# Side-chain substitutions in a minibinder against cyanobacterial thioredoxin

A protein surface that mixes an exposed aromatic ring with charged side chains and open backbone poses a chemical problem: a partner must cover the nonpolar part without stranding the polar groups beside it. The site considered here, on thioredoxin from Cyanobacteriota, was of this kind, and the binder was a helical miniprotein of 70 residues.

Target sequence: MVLSVNEHTFKQAVLEADGLVLVSFGTPWCGPCRILSKYLNRIDEDATHQMKVVQVNADENFKLAHDYRLKQIPTLILFDQGEVIQRIETFESRTLIREQLQAILEQVPHSA

Starting binder sequence: GPEIDVEEFLRDPENRRKYAEKLAEYLREKGQDPSFVKKELSKEDPKEFIRNIKIVLRRAAQKLIHEVLQ

Co-folded model of the target and the binder:
């Protein structure tokens, strides 16, 4: 299960991480967010990816939603050593979600 | 009940001032940081923040309008 992060733990979990962190901003009431969450759980369970996956409930962390200028939910933000390197805000279909996540995974080092 | 247009309601600076107080209280009660709310709603062009309220807070945004209107 993907680790939930809030405004009190975000700095340590995301900004101070030494490598790649994929942050998913969403809410429980958002249909596309629930679809995305299923794919993220599968990625998180695959220990060969050298990428940490976390989720933020934007409804419960409104300052983070403001700080990262969310224009829609879900929004994925990929961090590398605390710096934003990619944002993904388009989740119009299950096919597009899978393709965008696959493209991210192709950038991720494997430990095996 | 009837859904109020968040962007239209918050075009009025007096509504923004009252709403900022309610939103700050709401965030505080949920253990969230309210410190940016008054500053953002008092800007000359608060459109981006109002959109963020509408998109992220959805149901709470409506509840807070009704609390301003009492």
């Amino acid at each position: 299960m993907v680790l939930s992060v809030n405004e009190h733990t975000f700095k340590q979990a995301v900004l101070e991480a030494d490598g790649l962190v994929l942050v998913s901003f969403g809410t429980p009431w958002c249909g596309p967010c629930r679809i995305l969450s299923k794919y993220l759980n599968r990625i998180d369970e695959d220990a060969t990816h050298q990428m940490k996956v976390v989720q933020v409930n934007a409804d419960e962390n409104f300052k983070l939603a403001h700080d990262y200028r969310l224009k829609q939910i879900p929004t994925l933000i990929l961090f590398d050593q605390g710096e934003v390197i990619q944002r993904i805000e388009t989740f119009e279909s299950r096919t597009l979600i899978r393709e965008q996540l696959q493209a991210i995974l192709e950038q991720v080092p494997h430990s095996a | 009940g009837p859904e109020i247009d968040v962007e239209e309601f918050l075009r009025d600076p007096e509504n923004r001032r009252k709403y900022a107080e309610k939103l700050a209280e709401y965030l505080r009660e949920k253990g969230q940081d309210p410190s940016f709310v008054k500053k953002e709603l008092s800007k000359e062009d608060p459109k981006e923040f109002i959109r963020n309220i509408k998109i992220v807070l959805r149901r709470a945004a409506q509840k807070l309008i009704h609390e301003v209107l009492q």

The site centred on a target helix carrying A58, D59, E60, F62, K63, A65 and H66, flanked by loops that contributed E7, W29 and R69 to Q72. All structures were predicted, and every verdict on binding came from assessing those models rather than from experiment. Each step altered the running best, initially the starting design, and was compared with it. Substitutions always refer to the binder.

## Step 1: E40Y

Binder E40, in helix 3, hydrogen-bonded to target H66 and packed against it. Its replacement by tyrosine was predicted to weaken the interaction greatly. The variant could not be placed on the target with confidence and was set aside. Tyrosine can also form hydrogen bonds, but its bulkier, uncharged ring may have been unable to meet the histidine as the carboxylate had.

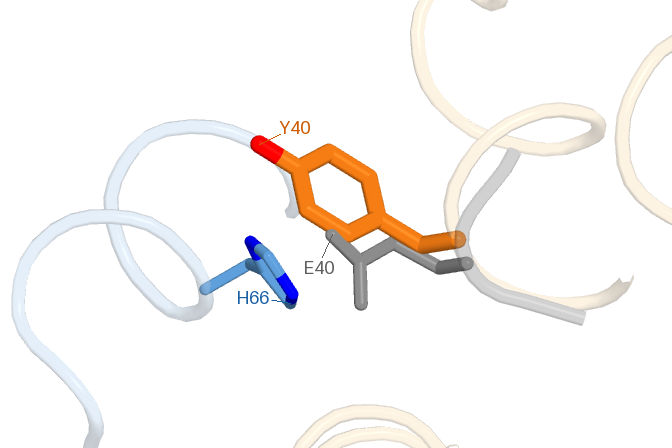
E40Y beside target H66, with the old side chain in gray, the new one in orange and target residues in blue. In every panel, a dashed line is a polar contact in that particular model; the text goes by what most predictions agree on, which may be fewer bonds.

## Step 2: Q32L

Binder Q32, in the loop between helices 2 and 3, hydrogen-bonded to the backbone of target D59, E60 and F62 and packed on E60. The Q32L variant was expected to lose much of its affinity, and no reliable complex emerged. Leucine is similar in size but has no side-chain donor or acceptor, so it probably left that backbone without a partner.

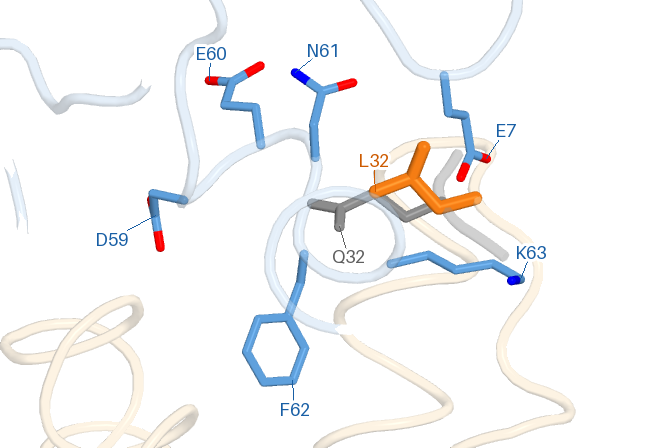
Q32L with target E7 and D59 to K63.

## Step 3: Y26L and Q32Y

Binder Y26, in helix 2, only grazed target D59, while Q32 held the backbone bonds just described. Following the paired substitutions, predicted binding was sharply reduced, and the binder's position became uncertain. Their effects could not be separated, although a rigid phenol would plausibly be another poor substitute for the glutamine amide.

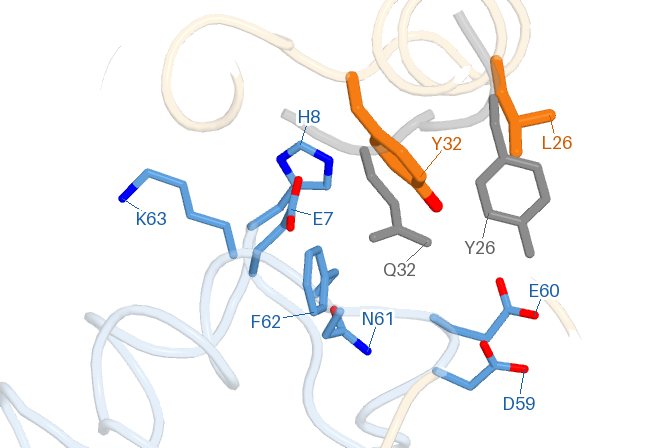
Q32Y and Y26L laid onto the earlier design's pose, with target E7, H8 and D59 to K63.

## Step 4: L23F

Binder L23, in helix 2, made only marginal contact with target F62. With phenylalanine there, computed affinity was plainly diminished versus the running best.

The new ring did pack on F62, and binder Q32 and L57 gained packing on target E7 and D59, respectively. However, binder L27 lost F62, and Q32 lost both its bond to the D59 backbone and its packing on E60. The added bulk appeared to displace contacts worth more than those it created.

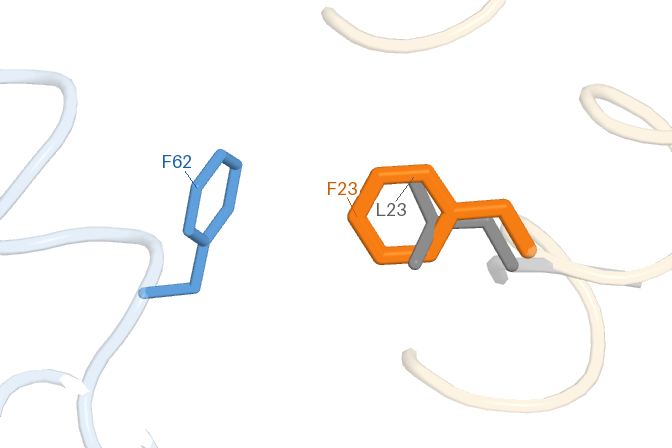
L23F next to target F62.

## Step 5: L57F

Binder L57, in the short link between helices 4 and 5, packed on target F62. Applied to this binder, L57F was predicted to be highly detrimental, and it yielded no dependable binding geometry. Both side chains are hydrophobic, which suggested that shape mattered here and that a flat ring did not suit the space leucine had filled.

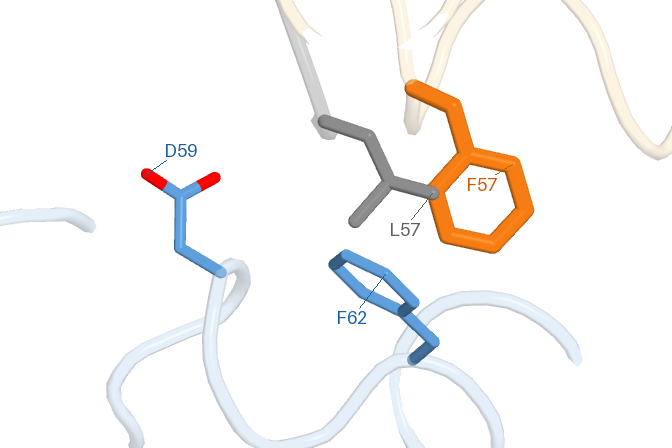
L57F with target D59 and F62.

## Step 6: E21D and K30R

Both positions lay in binder helix 2, where E21 had no persistent target contact and K30 formed a salt bridge with target E60. Together, the substitutions were predicted to strengthen the interaction, and the variant became the running best.

D21 remained out of contact, whereas R30 bridged to both target D59 and E60. The broad guanidinium group of arginine is well suited to spanning neighbouring carboxylates. This was the likelier source of the gain, but neither substitution was tested alone.

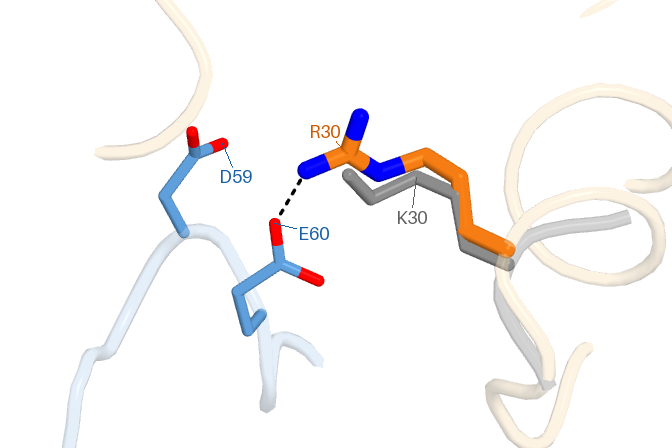
K30R facing target D59 and E60.

## Step 7: N52W and I53V

In binder helix 4, N52 packed on target F62 and hydrogen-bonded to the backbone of L70, and I53 also packed on F62. The double variant was expected to lose a great deal of affinity.

W52 packed on target F62, A65 and L70 but lacked the backbone bond, and V53 still reached F62. Elsewhere, binder R30 lost its salt bridge to E60, E48 lost its bridge to target R69, and I55 left target K71. The large indole may have shifted the interface, though the smaller valine could also have contributed.

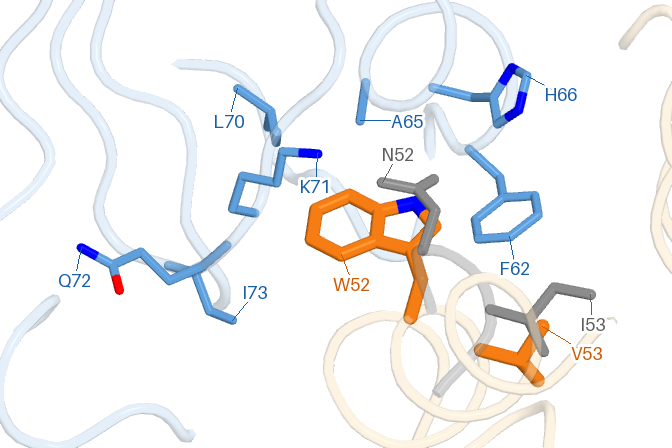
N52W and I53V with target F62, A65, H66 and L70 to I73.

## Step 8: N52Q

This substitution lengthened binder N52 by a methylene group while retaining an amide at the position that met target F62 and the L70 backbone. Following N52Q, predicted binding was enhanced, and the substitution was carried forward with E21D and K30R.

Q52 kept the earlier contacts and added hydrogen bonds to target H66 and the backbone of A65. The longer reach probably let the amide satisfy polar groups that asparagine could not, outweighing the loss of the bridge from binder R30 to target E60.

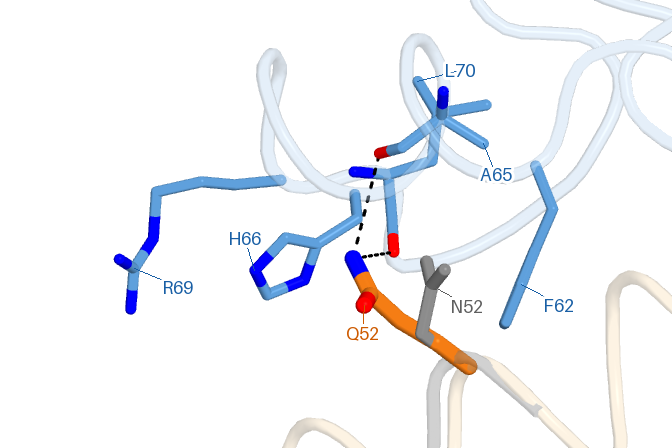
N52Q with target F62, A65, H66, R69 and L70.

## Step 9: L23G and F49I

Binder L23 lay at the fringe of target F62, and F49, in helix 4, packed on both F62 and H66. With both reduced in size, computed affinity fell far below that of the running best.

G23 made no lasting contact, and I49 reached F62 but not H66. Binder L27 also lost F62, Q32 lost its bond to the D59 backbone, and E40 lost its bond to H66. Glycine may have destabilized helix 2, and isoleucine may have left the histidine less supported; their shares were unresolved.

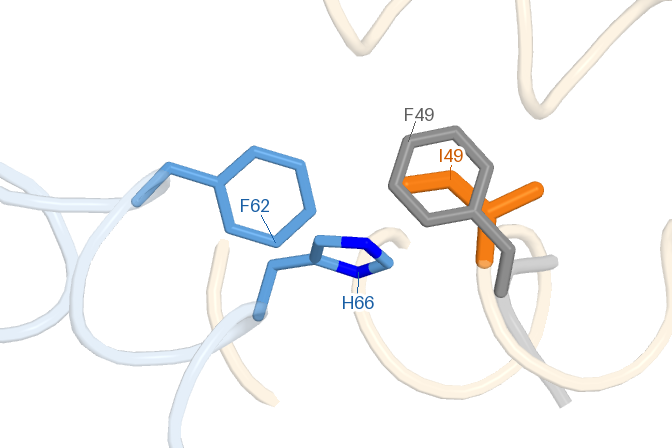
F49I with target F62 and H66.

## Step 10: Q32K and F36E

In the running best, binder Q32 bonded to the backbone of target D59 and F62 and packed on E60, while F36, in helix 3, lay against F62, K63 and H66. Introducing charges at both positions was predicted to be severely detrimental, with no trustworthy complex. Lysine cannot both donate and accept hydrogen bonds as an amide does, and glutamate would put a charge against the target's aromatic ring. Either might have sufficed.

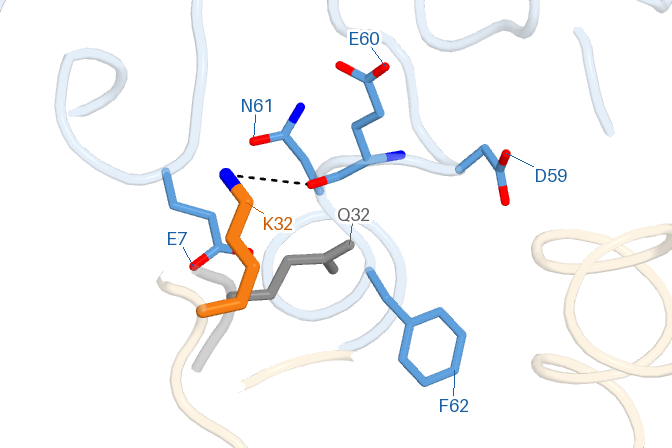
Q32K with target E7 and D59 to F62.

## Step 11: Q52V and V56K

Binder Q52 packed on target F62 and bonded to H66 and the backbone of A65 and L70. One helical turn away, V56 packed on target A58, F62 and A65. The pair of substitutions was predicted to weaken the interaction drastically, and the models gave no convincing placement. Removing the amide and putting a charge on a nonpolar patch were both plausible causes.

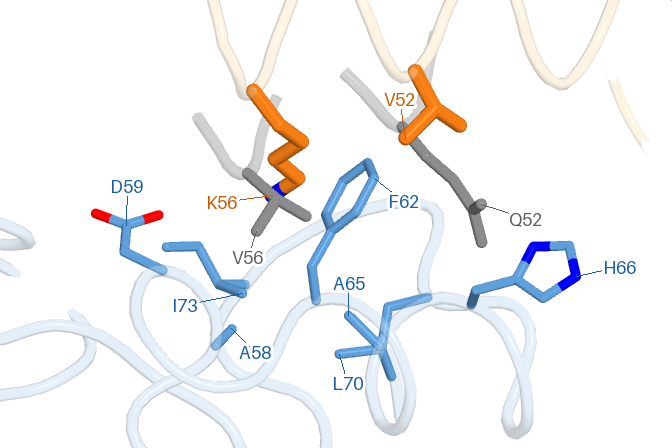
V56K and Q52V with target A58, D59, F62, A65, H66, L70 and I73.

## Step 12: L57I

Binder L57, which rested on target F62, was exchanged for its isomer. The L57I variant was expected to lose affinity heavily, and its docking was unresolved. Isoleucine branches closer to the backbone, which could disturb either the packing or the turn between helices. Taken with L57F, this suggested a requirement for leucine's particular shape.

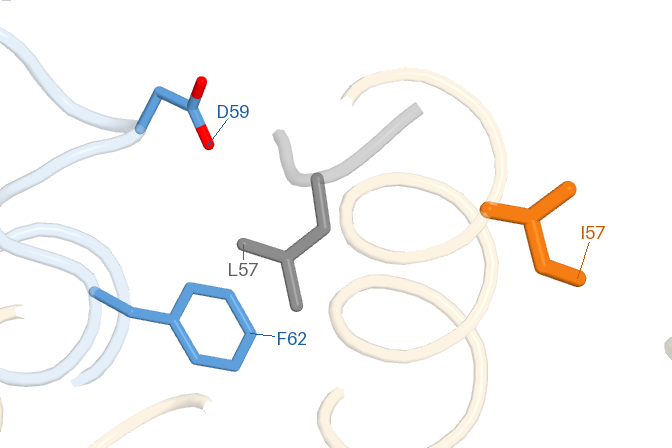
L57I laid onto the earlier design's pose, with target D59 and F62.

## Step 13: R58P

Binder R58, at the beginning of helix 5, packed on target W29. Following its replacement by proline, modelled binding was enhanced, and this variant became the running best.

P58 also packed on W29. Binder R30 regained its bridge to target E60, while V56 lost contact with target A65. Proline is often accommodated at the start of a helix and stacks well on tryptophan, so it may have offered a more rigid version of the same contact.

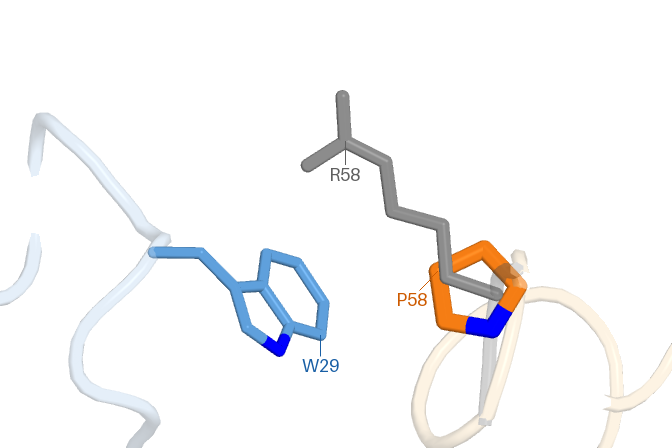
R58P against target W29.

## Step 14: S42A

Binder S42, in helix 3, had no regular contact with the target. With alanine there, predicted affinity was essentially retained, and the substitution was not adopted. A42 likewise made no contact, so the hydroxyl was probably dispensable.

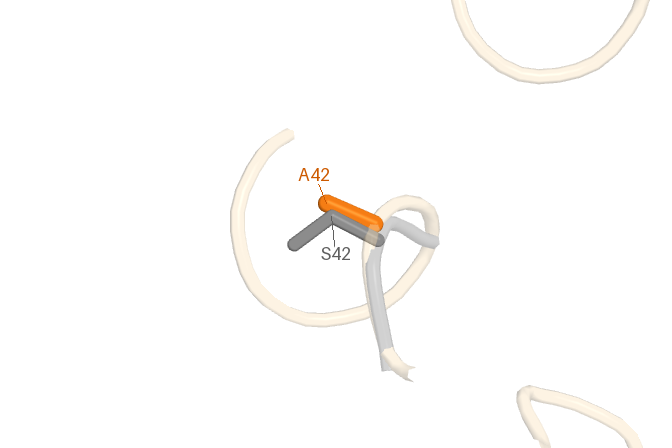
S42A, with no target residue near enough to be drawn.

## Step 15: V56Q

Binder V56 now packed on target A58 and F62. Applied to this binder, V56Q was predicted to be strongly detrimental.

Q56 hydrogen-bonded to the backbone of target A58, F62 and H66 and packed on F62 and A65. Yet binder Q52 lost its packing on F62 and its bond to the A65 backbone, and R30 lost E60. The new amide seemed to compete with Q52 while replacing a compact nonpolar contact, so additional hydrogen bonds did not make a better predicted interface.

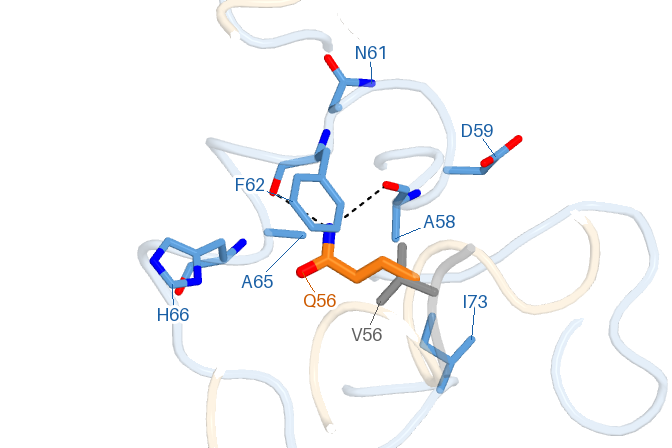
V56Q with target A58, D59, N61, F62, A65, H66 and I73.

## Step 16: K47S

Binder K47, in helix 4, did not consistently touch the target. K47S was predicted to leave the interaction much as it was, and lysine was retained. S47 also stayed clear of the target. The bridge from binder R30 to target E60 disappeared without evident cost, suggesting that it was a marginal contact.

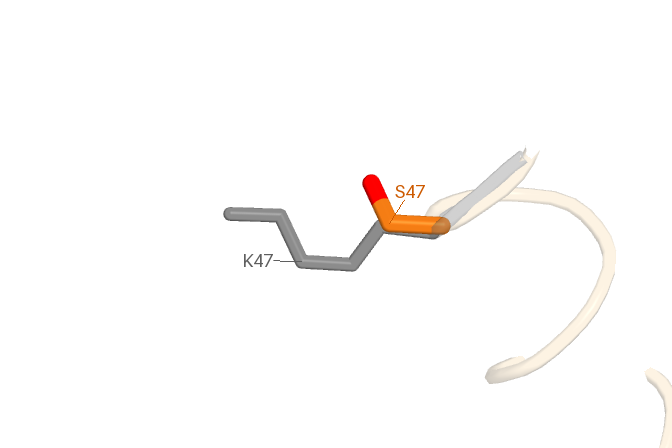
K47S, with no target residue within drawing range.

## Step 17: L27P

Binder L27, within helix 2, packed on target F62. The L27P variant was expected to lose a large part of its affinity, and no credible bound arrangement was obtained. Unlike position 58, this site lay well past the first turn of its helix, where proline removes a backbone hydrogen bond. It probably distorted the approach to R30 and Q32 besides removing the leucine contact.

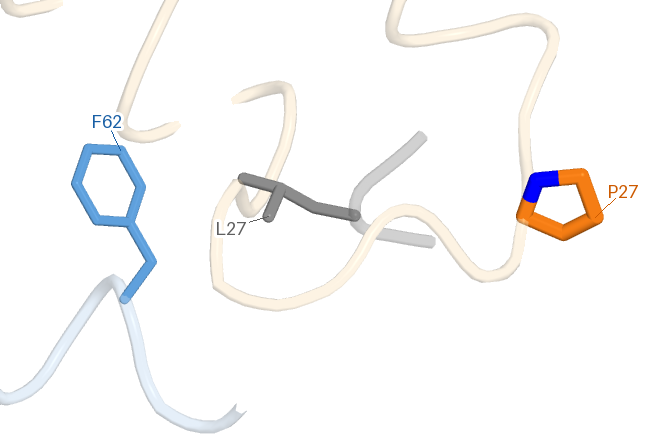
L27P laid onto the earlier design's pose, with target F62.

## Step 18: K39E

Binder K39, in helix 3, had no stable partner on the target. Following the charge reversal, predicted binding was effectively unaltered, and the running best stood. E39 found no partner either, which was consistent with a position outside the interface.

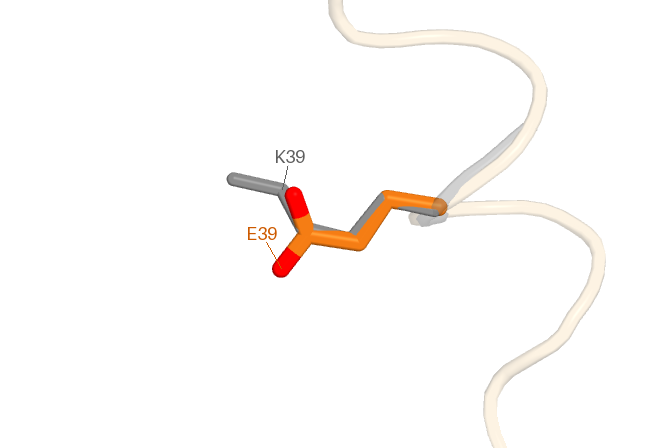
K39E, with no target residue close enough to appear.

## Step 19: D33N

Binder D33, in the loop after helix 2, hydrogen-bonded through its backbone to target E7 and packed on K63. With asparagine there, computed affinity stayed about level, and the substitution was not kept. N33 still packed on K63, but the E7 bond and the bridge from binder R30 to target E60 were absent. Neither these contacts nor the aspartate's charge appeared essential.

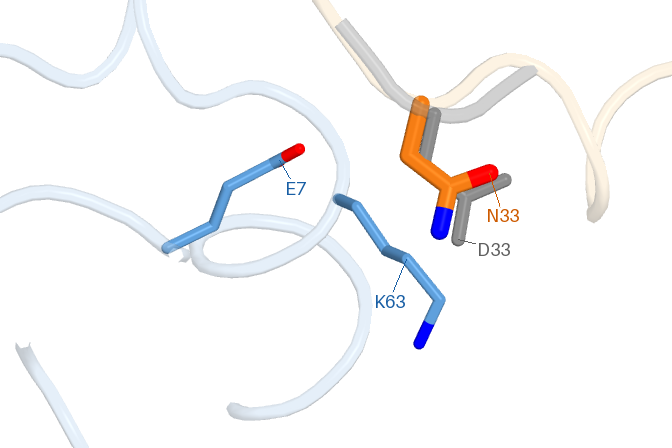
D33N with target E7 and K63.

## The resulting design

The best design overall was that of step 13, carrying E21D, K30R, N52Q and R58P. Its interface was modelled with confidence, and its predicted binding was far better than that of the starting design.

Final binder sequence: GPEIDVEEFLRDPENRRKYADKLAEYLRERGQDPSFVKKELSKEDPKEFIRQIKIVLPRAAQKLIHEVLQ

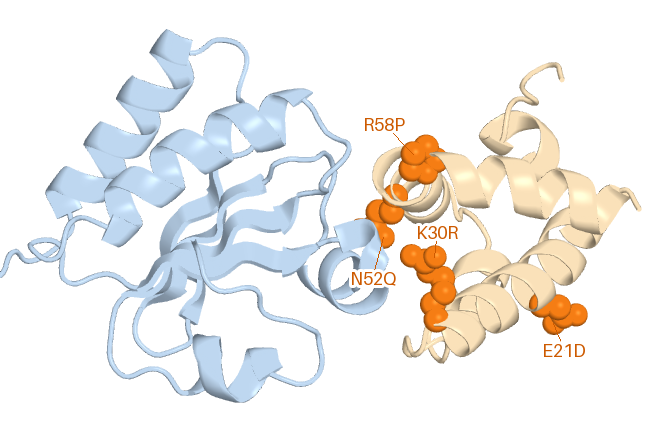
The whole final complex, with the target in pale blue, the binder in pale orange and side chains that differ from the start as orange spheres.

## What the predictions favored on this target

The predictions favored a closely fitted nonpolar surround for target F62, supplied by binder L27, F36, F49, I53, V56 and L57. Leucine was preferred at position 57, and compact valine over glutamine at 56. The evidence for F36, F49 and I53 was less direct, since they were changed only in pairs.

Around this core, the models favored amides able to reach the target's backbone: binder Q32 for D59, E60 and F62, and Q52 for A65 and L70, as well as for H66. They also favored glutamate at 40 against target H66, proline at 58 against W29 and, with the caveat that it arrived alongside E21D, arginine at 30 facing the acidic D59 and E60. Binder I55, on target K71 and Q72, was never varied, while positions 33, 39, 42 and 47 tolerated the substitutions tried.

The predictions argued against larger aromatic rings at binder positions 23, 40 and 57, against removing the amides at 32 and 52, against charged or polar groups in the F62 surround, and against proline in the body of helix 2. New contacts tended to help only when the established core and backbone bonds survived.